Side-chain changes in a nanobody modelled against a Campylobacter protein

The starting design was a nanobody of 118 residues, modelled against a Campylobacter protein annotated as a conserved domain protein. All structures and effects described here came from computational prediction, with each complex judged at its interface rather than measured.

Target sequence: MRKILILTLICTTLFGKININDASRYELMTLGKISAGQADMLINFRKNREITDVTDLRVITGFEKYDTEILEKNFDFSPKAVQEIPKKT

Starting nanobody, numbered sequentially like the target: EVQLVESGGGLVQAGGSLRLSCAASGSLTNVLLSRWYRQAPGKQRELVASIFSDGYTHYVDSVKGRFTISRDNAENTLYLQMNSLKPEDTAVYYCWDLTYTGGYRDYWGQGTQVTVSS

In silico complex, binder last:
Amino acid sequence: MRKILILTLICTTLFGKININDASRYELMTLGKISAGQADMLINFRKNREITDVTDLRVITGFEKYDTEILEKNFDFSPKAVQEIPKKT
Amino acid sequence: EVQLVESGGGLVQAGGSLRLSCAASGSLTNVLLSRWYRQAPGKQRELVASIFSDGYTHYVDSVKGRFTISRDNAENTLYLQMNSLKPEDTAVYYCWDLTYTGGYRDYWGQGTQVTVSS
């Protein structure tokens, strides 16, 4: 387990930042320096819509006083591969 | 059900201007955040501009000083004024609204084509 954690951190550094939409709860808490509650709110927000910019945090509960630079520095906010616009139903 | 409808796209010469509009077909309440996105063929969709309910705006660097986002809350209409257009601004432009009424809900427009010829 400890070796797997170290390898994960090394791989992230060597291969670029994790996309904010793919980051685990643990990665959000440790690299983003946020609480479990904040991580859960962020994950709940991204369930139904992609986070496409750090300014999304301005509307997520629990991030009112958070220094968004920390997440921006450690995670990739770039759009993922080409996607179609969600269709209405 | 609410639909967002973009208008104002078209063909324009480089250096020209366009004003995009995005009107809701129904009632929107508690809009927290509105955005314009754009997507060129074969590229990822990218954020262009944001306007928050408190009036704070944010722009991607490539459009700062040329584009202005605004919102008429009484009419539930979002605007994008595009000045000094460049060929690289060519894309389908989509509006997006985020609301909160006991939960988050977002709405997408169907898109309007903007083509900037050199």
């Amino acid at each position: 387990m400890r070796k797997i954690l170290i390898l994960t951190l090394i791989c992230t550094t060597l291969f670029g930042k994790i996309n904010i939409n793919d980051a685990s709860r643990y990665e959000l808490m440790t690299l983003g320096k946020i609480s479990a509650g904040q991580a859960d709110m962020l994950i709940n927000f991204r369930k139904n819509r992609e986070i496409t910019d750090v300014t999304d945090l301005r509307v997520i509960t629990g991030f009112e006083k958070y220094d968004t630079e920390i997440l921006e520095k450690n995670f990739d906010f770039s759009p993922k591969a080409v996607q179609e616009i969600p269709k209405k139903t | 059900e609410v639909q967002l409808v973009e208008s104002g796209g078209g063909l324009v010469q480089a250096g020209g201007s366009l004003r995009l509009s995005c009107a809701a077909s129904g009632s929107l309440t508690n809009v927290l955040l509105s955005r314009w996105y754009r997507q060129a063929p074969g590229k990822q969709r990218e954020l262009v501009a944001s306007i928050f309910s408190d009036g704070y705006t944010h722009y991607v660097d490539s459009v700062k000083g040329r584009f202005t986002i605004s919102r008429d809350n009484a009419e539930n209409t979002l605007y994008l004024q595009m000045n000094s257009l460049k060929p690289e601004d060519t894309a389908v432009y989509y509006c997006w609204d985020l609301t909160y009424t006991g939960g988050y809900r977002d709405y997408w427009g169907q898109g309007t084509q903007v083509t900037v010829s050199s």

The nanobody sat across a helical stretch of the target and its neighbouring loops. Its L32 and L33 in CDR1 rested on target V59, while its R35 reached target T55 and D56. From CDR2, F52 lay over target T55, R58 and V59, and D54 paired with target R58. From CDR3, L98 and Y104 covered target F45 and V59, and D106 paired with target R49. Framework residues met target T52, D53 and the tail around I85.

The first variant combined R35→K in CDR1 with F52→L in CDR2, and predicted binding was much stronger. The arginine had hydrogen-bonded to target T55 and formed a salt bridge with D56. The lysine kept that bridge, added another to target D53 and moved its hydrogen bond to T52, so its compact charged tip seemed well suited to this acidic spot. The smaller leucine still touched target T55 and R58 but gave up V59. Nearby, binder L33 gained contact with target T55 and D56, and binder S50 hydrogen-bonded to D53, although binder H58 left T55. Neither change could take sole credit here, and both were carried forward as the running best.

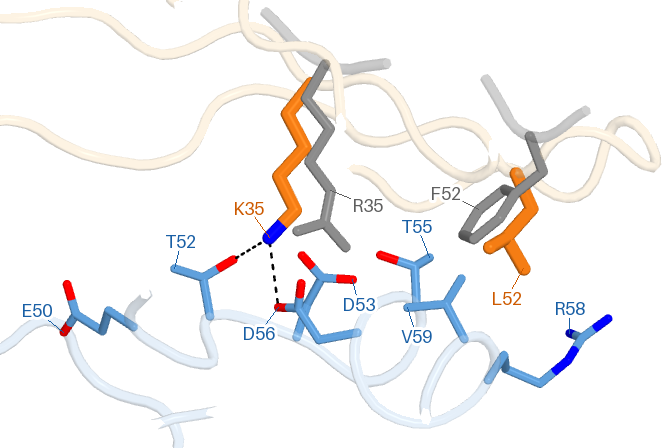
R35→K and F52→L near target T52, D53, T55, D56, R58 and V59, with old side chains in gray, new ones in orange and target residues in blue. Here and below, any dashes link polar atoms that lie close in one sampled model; the description keeps to bonds found in a majority of the models.

Next came L33→Y in CDR1, which was predicted to be strongly deleterious. The leucine had nestled against target T55, D56 and V59, whereas with tyrosine the model could not place the nanobody reliably. A long, rigid ring may not have fitted so close to the helix.

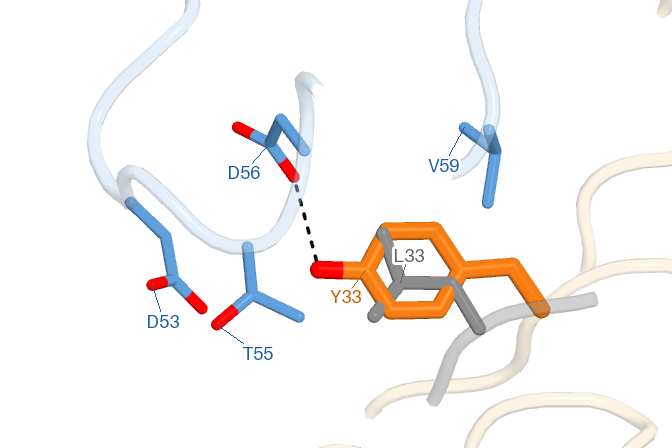
L33→Y beside target D53, T55, D56 and V59.

With Y56→F in CDR2, predicted binding was stronger. This change removed only a hydroxyl, and the ring lay against target T55 both before and after, so the contacts did not explain the gain. It joined the running best, giving the K35, L52 and F56 background for what followed.

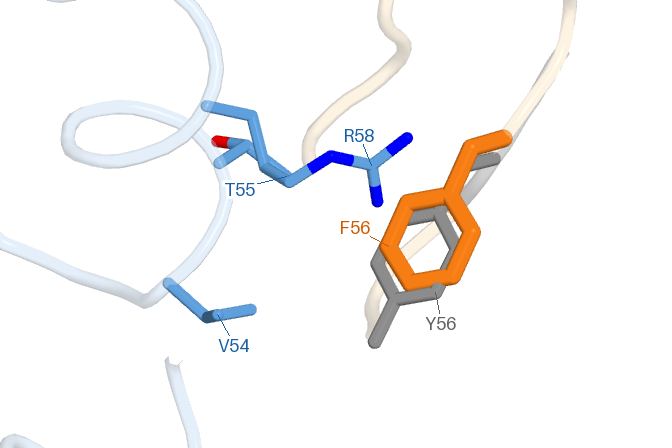
Y56→F near target V54, T55 and R58.

The change L33→F made predicted binding far weaker. Leucine's fit against target T55, D56 and V59 gave way to an uncertain docking arrangement. Since phenylalanine lacks tyrosine's hydroxyl, the size or shape of the ring was the likelier obstacle in both cases.

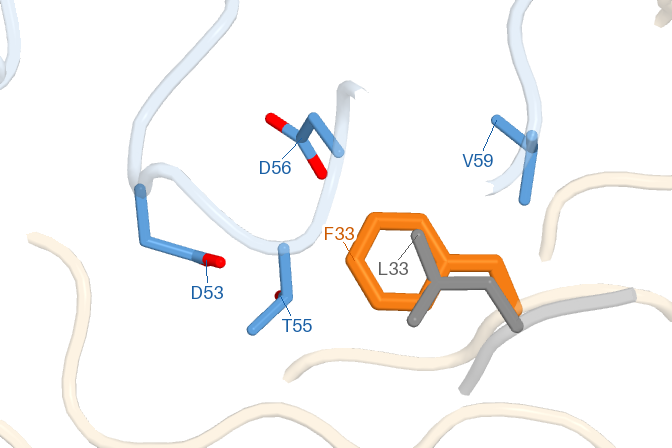
L33→F beside target D53, T55, D56 and V59.

The reversal K35→R was predicted to be highly deleterious. Arginine still formed salt bridges with target D53 and D56, but its hydrogen bond went to T55 instead of T52. Binder L33 lost its contact with target D56, binder Y37 stopped resting on T52, and binder Q44 let go of the K80 backbone. A new backbone hydrogen bond from binder Y104 to target R49 did not compensate. This variant isolated the value of lysine, and suggested that charge alone was not enough: the broader arginine tip probably unsettled its neighbours.

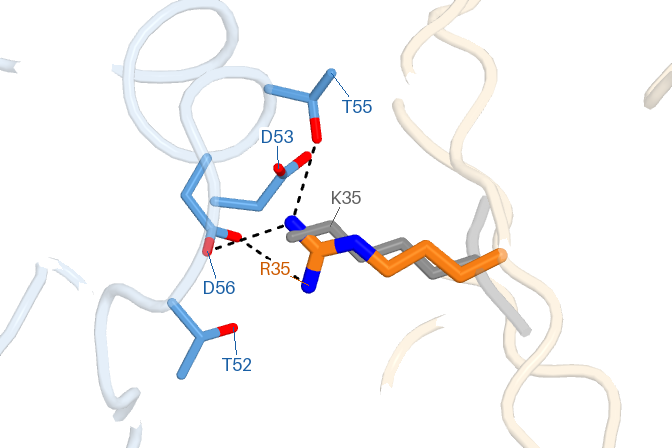
K35→R among target T52, D53, T55 and D56.

For K35→Y, predicted binding was much weaker. Tyrosine could not supply lysine's salt bridges to target D53 and D56, and no dependable complex emerged. A bulky, neutral ring was presumably a poor match for a site that suited a slender cation.

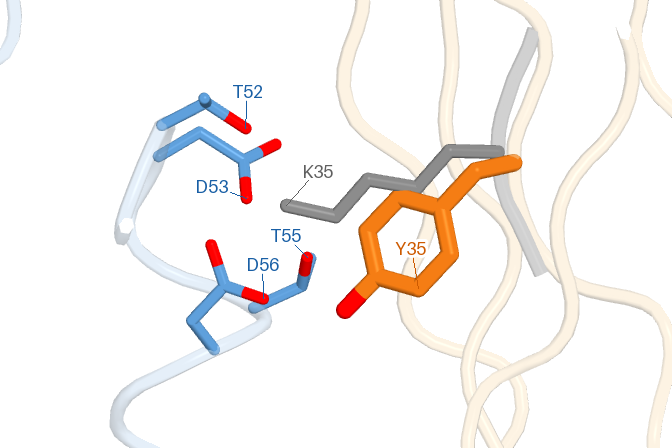
K35→Y, with the variant laid onto the earlier design's pose, near target T52, D53, T55 and D56.

L33→R was predicted to be severely deleterious, and left the nanobody's position unresolved. Although the acidic target D56 lay close by, arginine was no substitute for the leucine that had also touched T55 and V59. Like the aromatic residues, it may have been too large for the space.

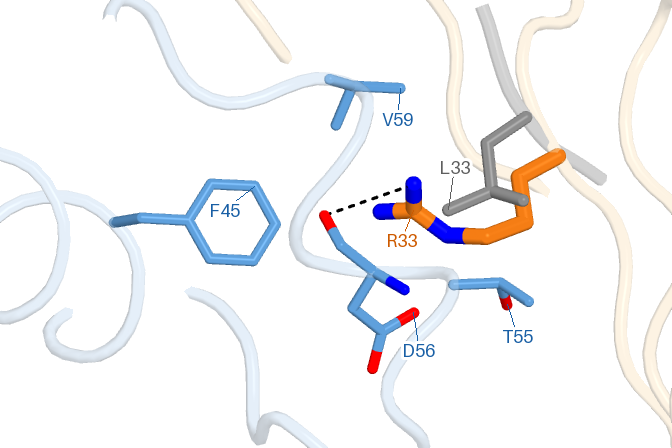
L33→R near target F45, T55, D56 and V59.

Changing S50→N and F56→M together in CDR2 gave far weaker predicted binding. The serine had hydrogen-bonded to target D53 and touched T55, while asparagine bonded to T55 instead. Methionine left the ring's place on target T55 for R58. Binder L33 also lost target T55, binder L47 lost D53 and binder Q44 lost K80, though binder R45 gained contacts with Q83. The fit around T55 appeared to have loosened, but the two changes could not be separated.

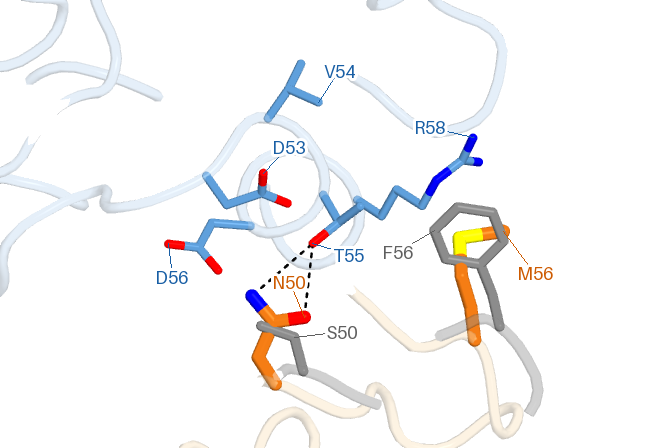
S50→N and F56→M near target D53, V54, T55, D56 and R58.

The pair L32→G in CDR1 and D54→T in CDR2 was predicted to be deleterious. Glycine gave up leucine's contact with target V59, threonine gave up the salt bridge to target R58, and neither found a lasting partner. Binder V31 stepped in at V59, binder F56 reached R58, and the backbone of binder Y104 bonded to target R49, which may have softened the loss.

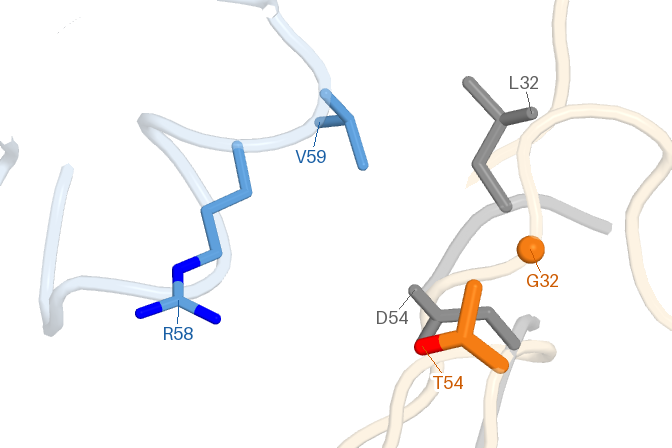
L32→G and D54→T near target R58 and V59.

When L33→Y was combined with S53→K in CDR2, predicted binding was much weaker. The serine had made no persistent contact with the target, and the variant settled into no trustworthy pose. Tyrosine in place of L33 had done the same alone, so little could be learned about the lysine.

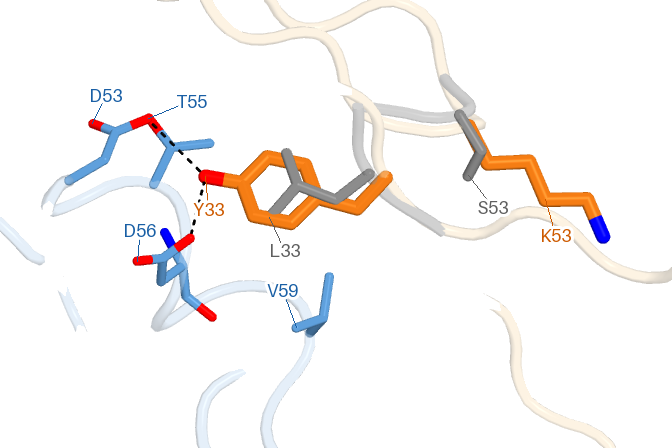
L33→Y and S53→K, with target D53, T55, D56 and V59.

L33→Y together with K35→R was predicted to be strongly deleterious. Both enlarged residues that had touched target D56, and the docking became uncertain. Each had been unfavorable alone, and there was no sign that one relieved the other.

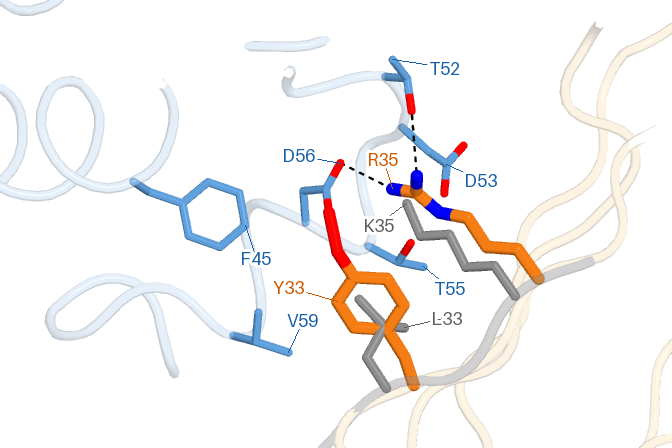
L33→Y and K35→R near target F45, T52, D53, T55, D56 and V59.

Pairing K35→R with H58→R in CDR2 left predicted binding far weaker. The arginine at position 35 bonded to target T55 and D56 but lost T52 and D53. The one at position 58 traded histidine's hydrogen bond to target D53 for a salt bridge to E72, and lay against V54 and T55. Binder L33, Y37 and Q44 lost the same contacts as with K35→R alone. The new salt bridge did not rescue the variant, and the separate effect of H58→R remained unknown.

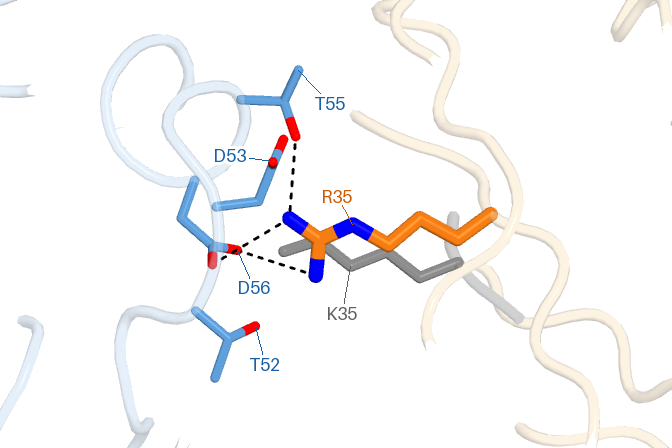
K35→R near target T52, D53, T55 and D56.

In CDR3, Y104→T with D106→Y was predicted to be highly deleterious. Y104 had covered target F45 and V59 and hydrogen-bonded to the backbone of V59 and T61, and the short threonine kept none of this. The tyrosine at position 106 leaned on target R49 without aspartate's salt bridge. Binder L32 and L33 also came off target V59, and binder Q44 off K80. New hydrogen bonds from binder S50 to target T55 and binder H58 to target E72 apparently could not offset uncovering the hydrophobic patch.

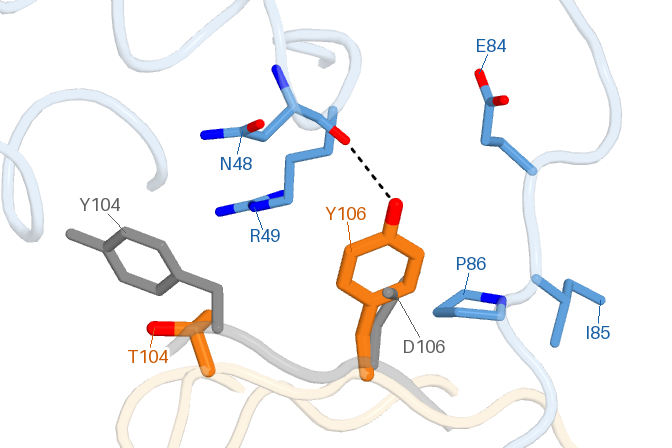
Y104→T and D106→Y, with the old binder laid onto the new pose, and target N48, R49, E84, I85 and P86.

With L52→N in CDR2 and Y104→M in CDR3, predicted binding was much weaker, and the model found no convincing placement. Asparagine put a polar group where leucine had rested on target T55 and R58. Methionine remained hydrophobic but lacked the ring and hydroxyl that had engaged target F45, V59 and T61. Either change could have been responsible.

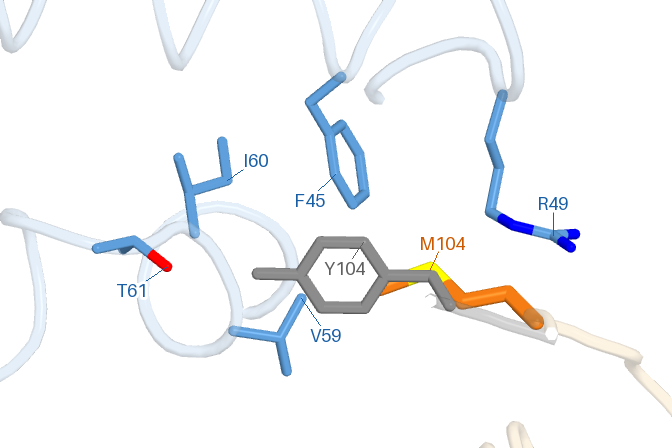
Y104→M near target F45, R49, V59, I60 and T61.

The combination of S50→M in CDR2 and D106→N in CDR3 was predicted to be severely deleterious, with no well-defined pose. Methionine added bulk and could not reproduce serine's hydrogen bond to target D53, while asparagine removed the charge that had paired with target R49. Both were plausible causes.

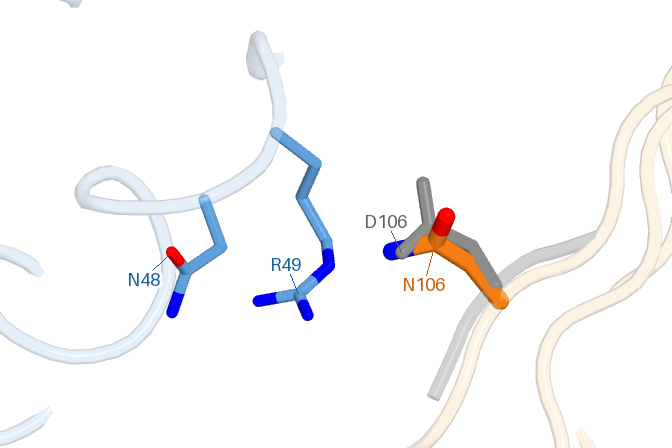
D106→N, with the variant laid onto the earlier design's pose, beside target N48 and R49.

L33→Y with Y104→R gave far weaker predicted binding and no reliable arrangement. Both original residues had touched target V59, and arginine brought a charge to the hydrophobic patch there. Because L33→Y was already damaging alone, the arginine's share could not be judged.

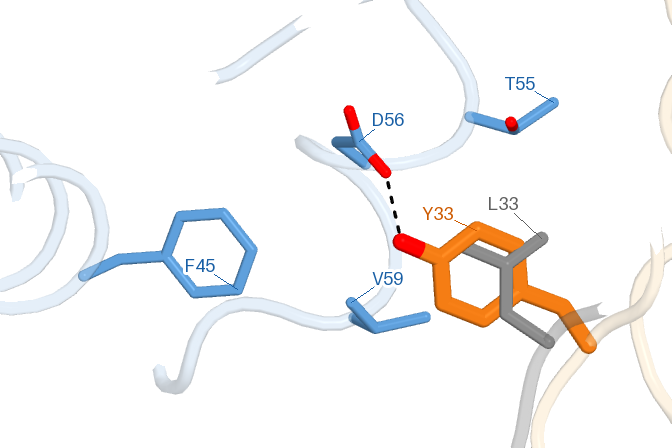
L33→Y near target F45, T55, D56 and V59.

The best design overall therefore carried R35→K, F52→L and Y56→F. Its predicted binding was much stronger than that of the start, and its interface was modelled with confidence.

Final nanobody: EVQLVESGGGLVQAGGSLRLSCAASGSLTNVLLSKWYRQAPGKQRELVASILSDGFTHYVDSVKGRFTISRDNAENTLYLQMNSLKPEDTAVYYCWDLTYTGGYRDYWGQGTQVTVSS

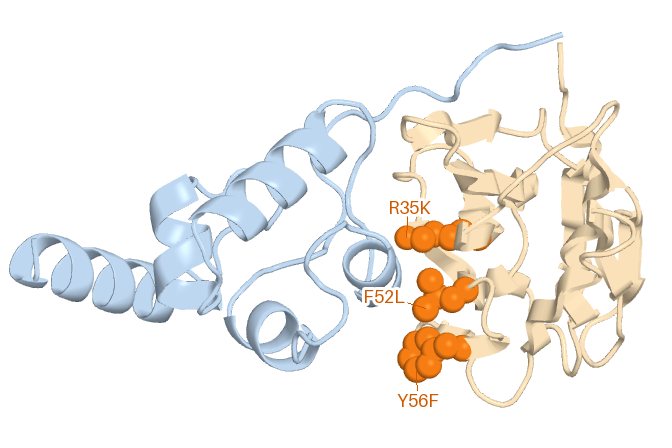
The final complex, with the target in pale blue, the binder in pale orange and the side chains changed from the start as orange spheres.

For this target, the predictions most clearly favored lysine at binder position 35, reaching target T52, D53 and D56, and leucine at position 33, fitted against target T55, D56 and V59. They disfavored arginine or tyrosine at 35, and aromatic rings or arginine at 33. At position 56, they preferred phenylalanine to tyrosine against target T55.

The remaining preferences came from paired changes and were less certain. The predictions favored keeping binder Y104 over target F45 and V59, with its hydroxyl available to the backbone, along with hydrophobic L32 on target V59 and L52 on target T55 and R58. They also favored a small hydrogen-bonding S50 beside target D53, and acidic D54 and D106 opposite target R58 and R49. Overall, they pointed to a binder that covers the hydrophobic patch, matches the surrounding charges and avoids extra bulk against target T55 and D56.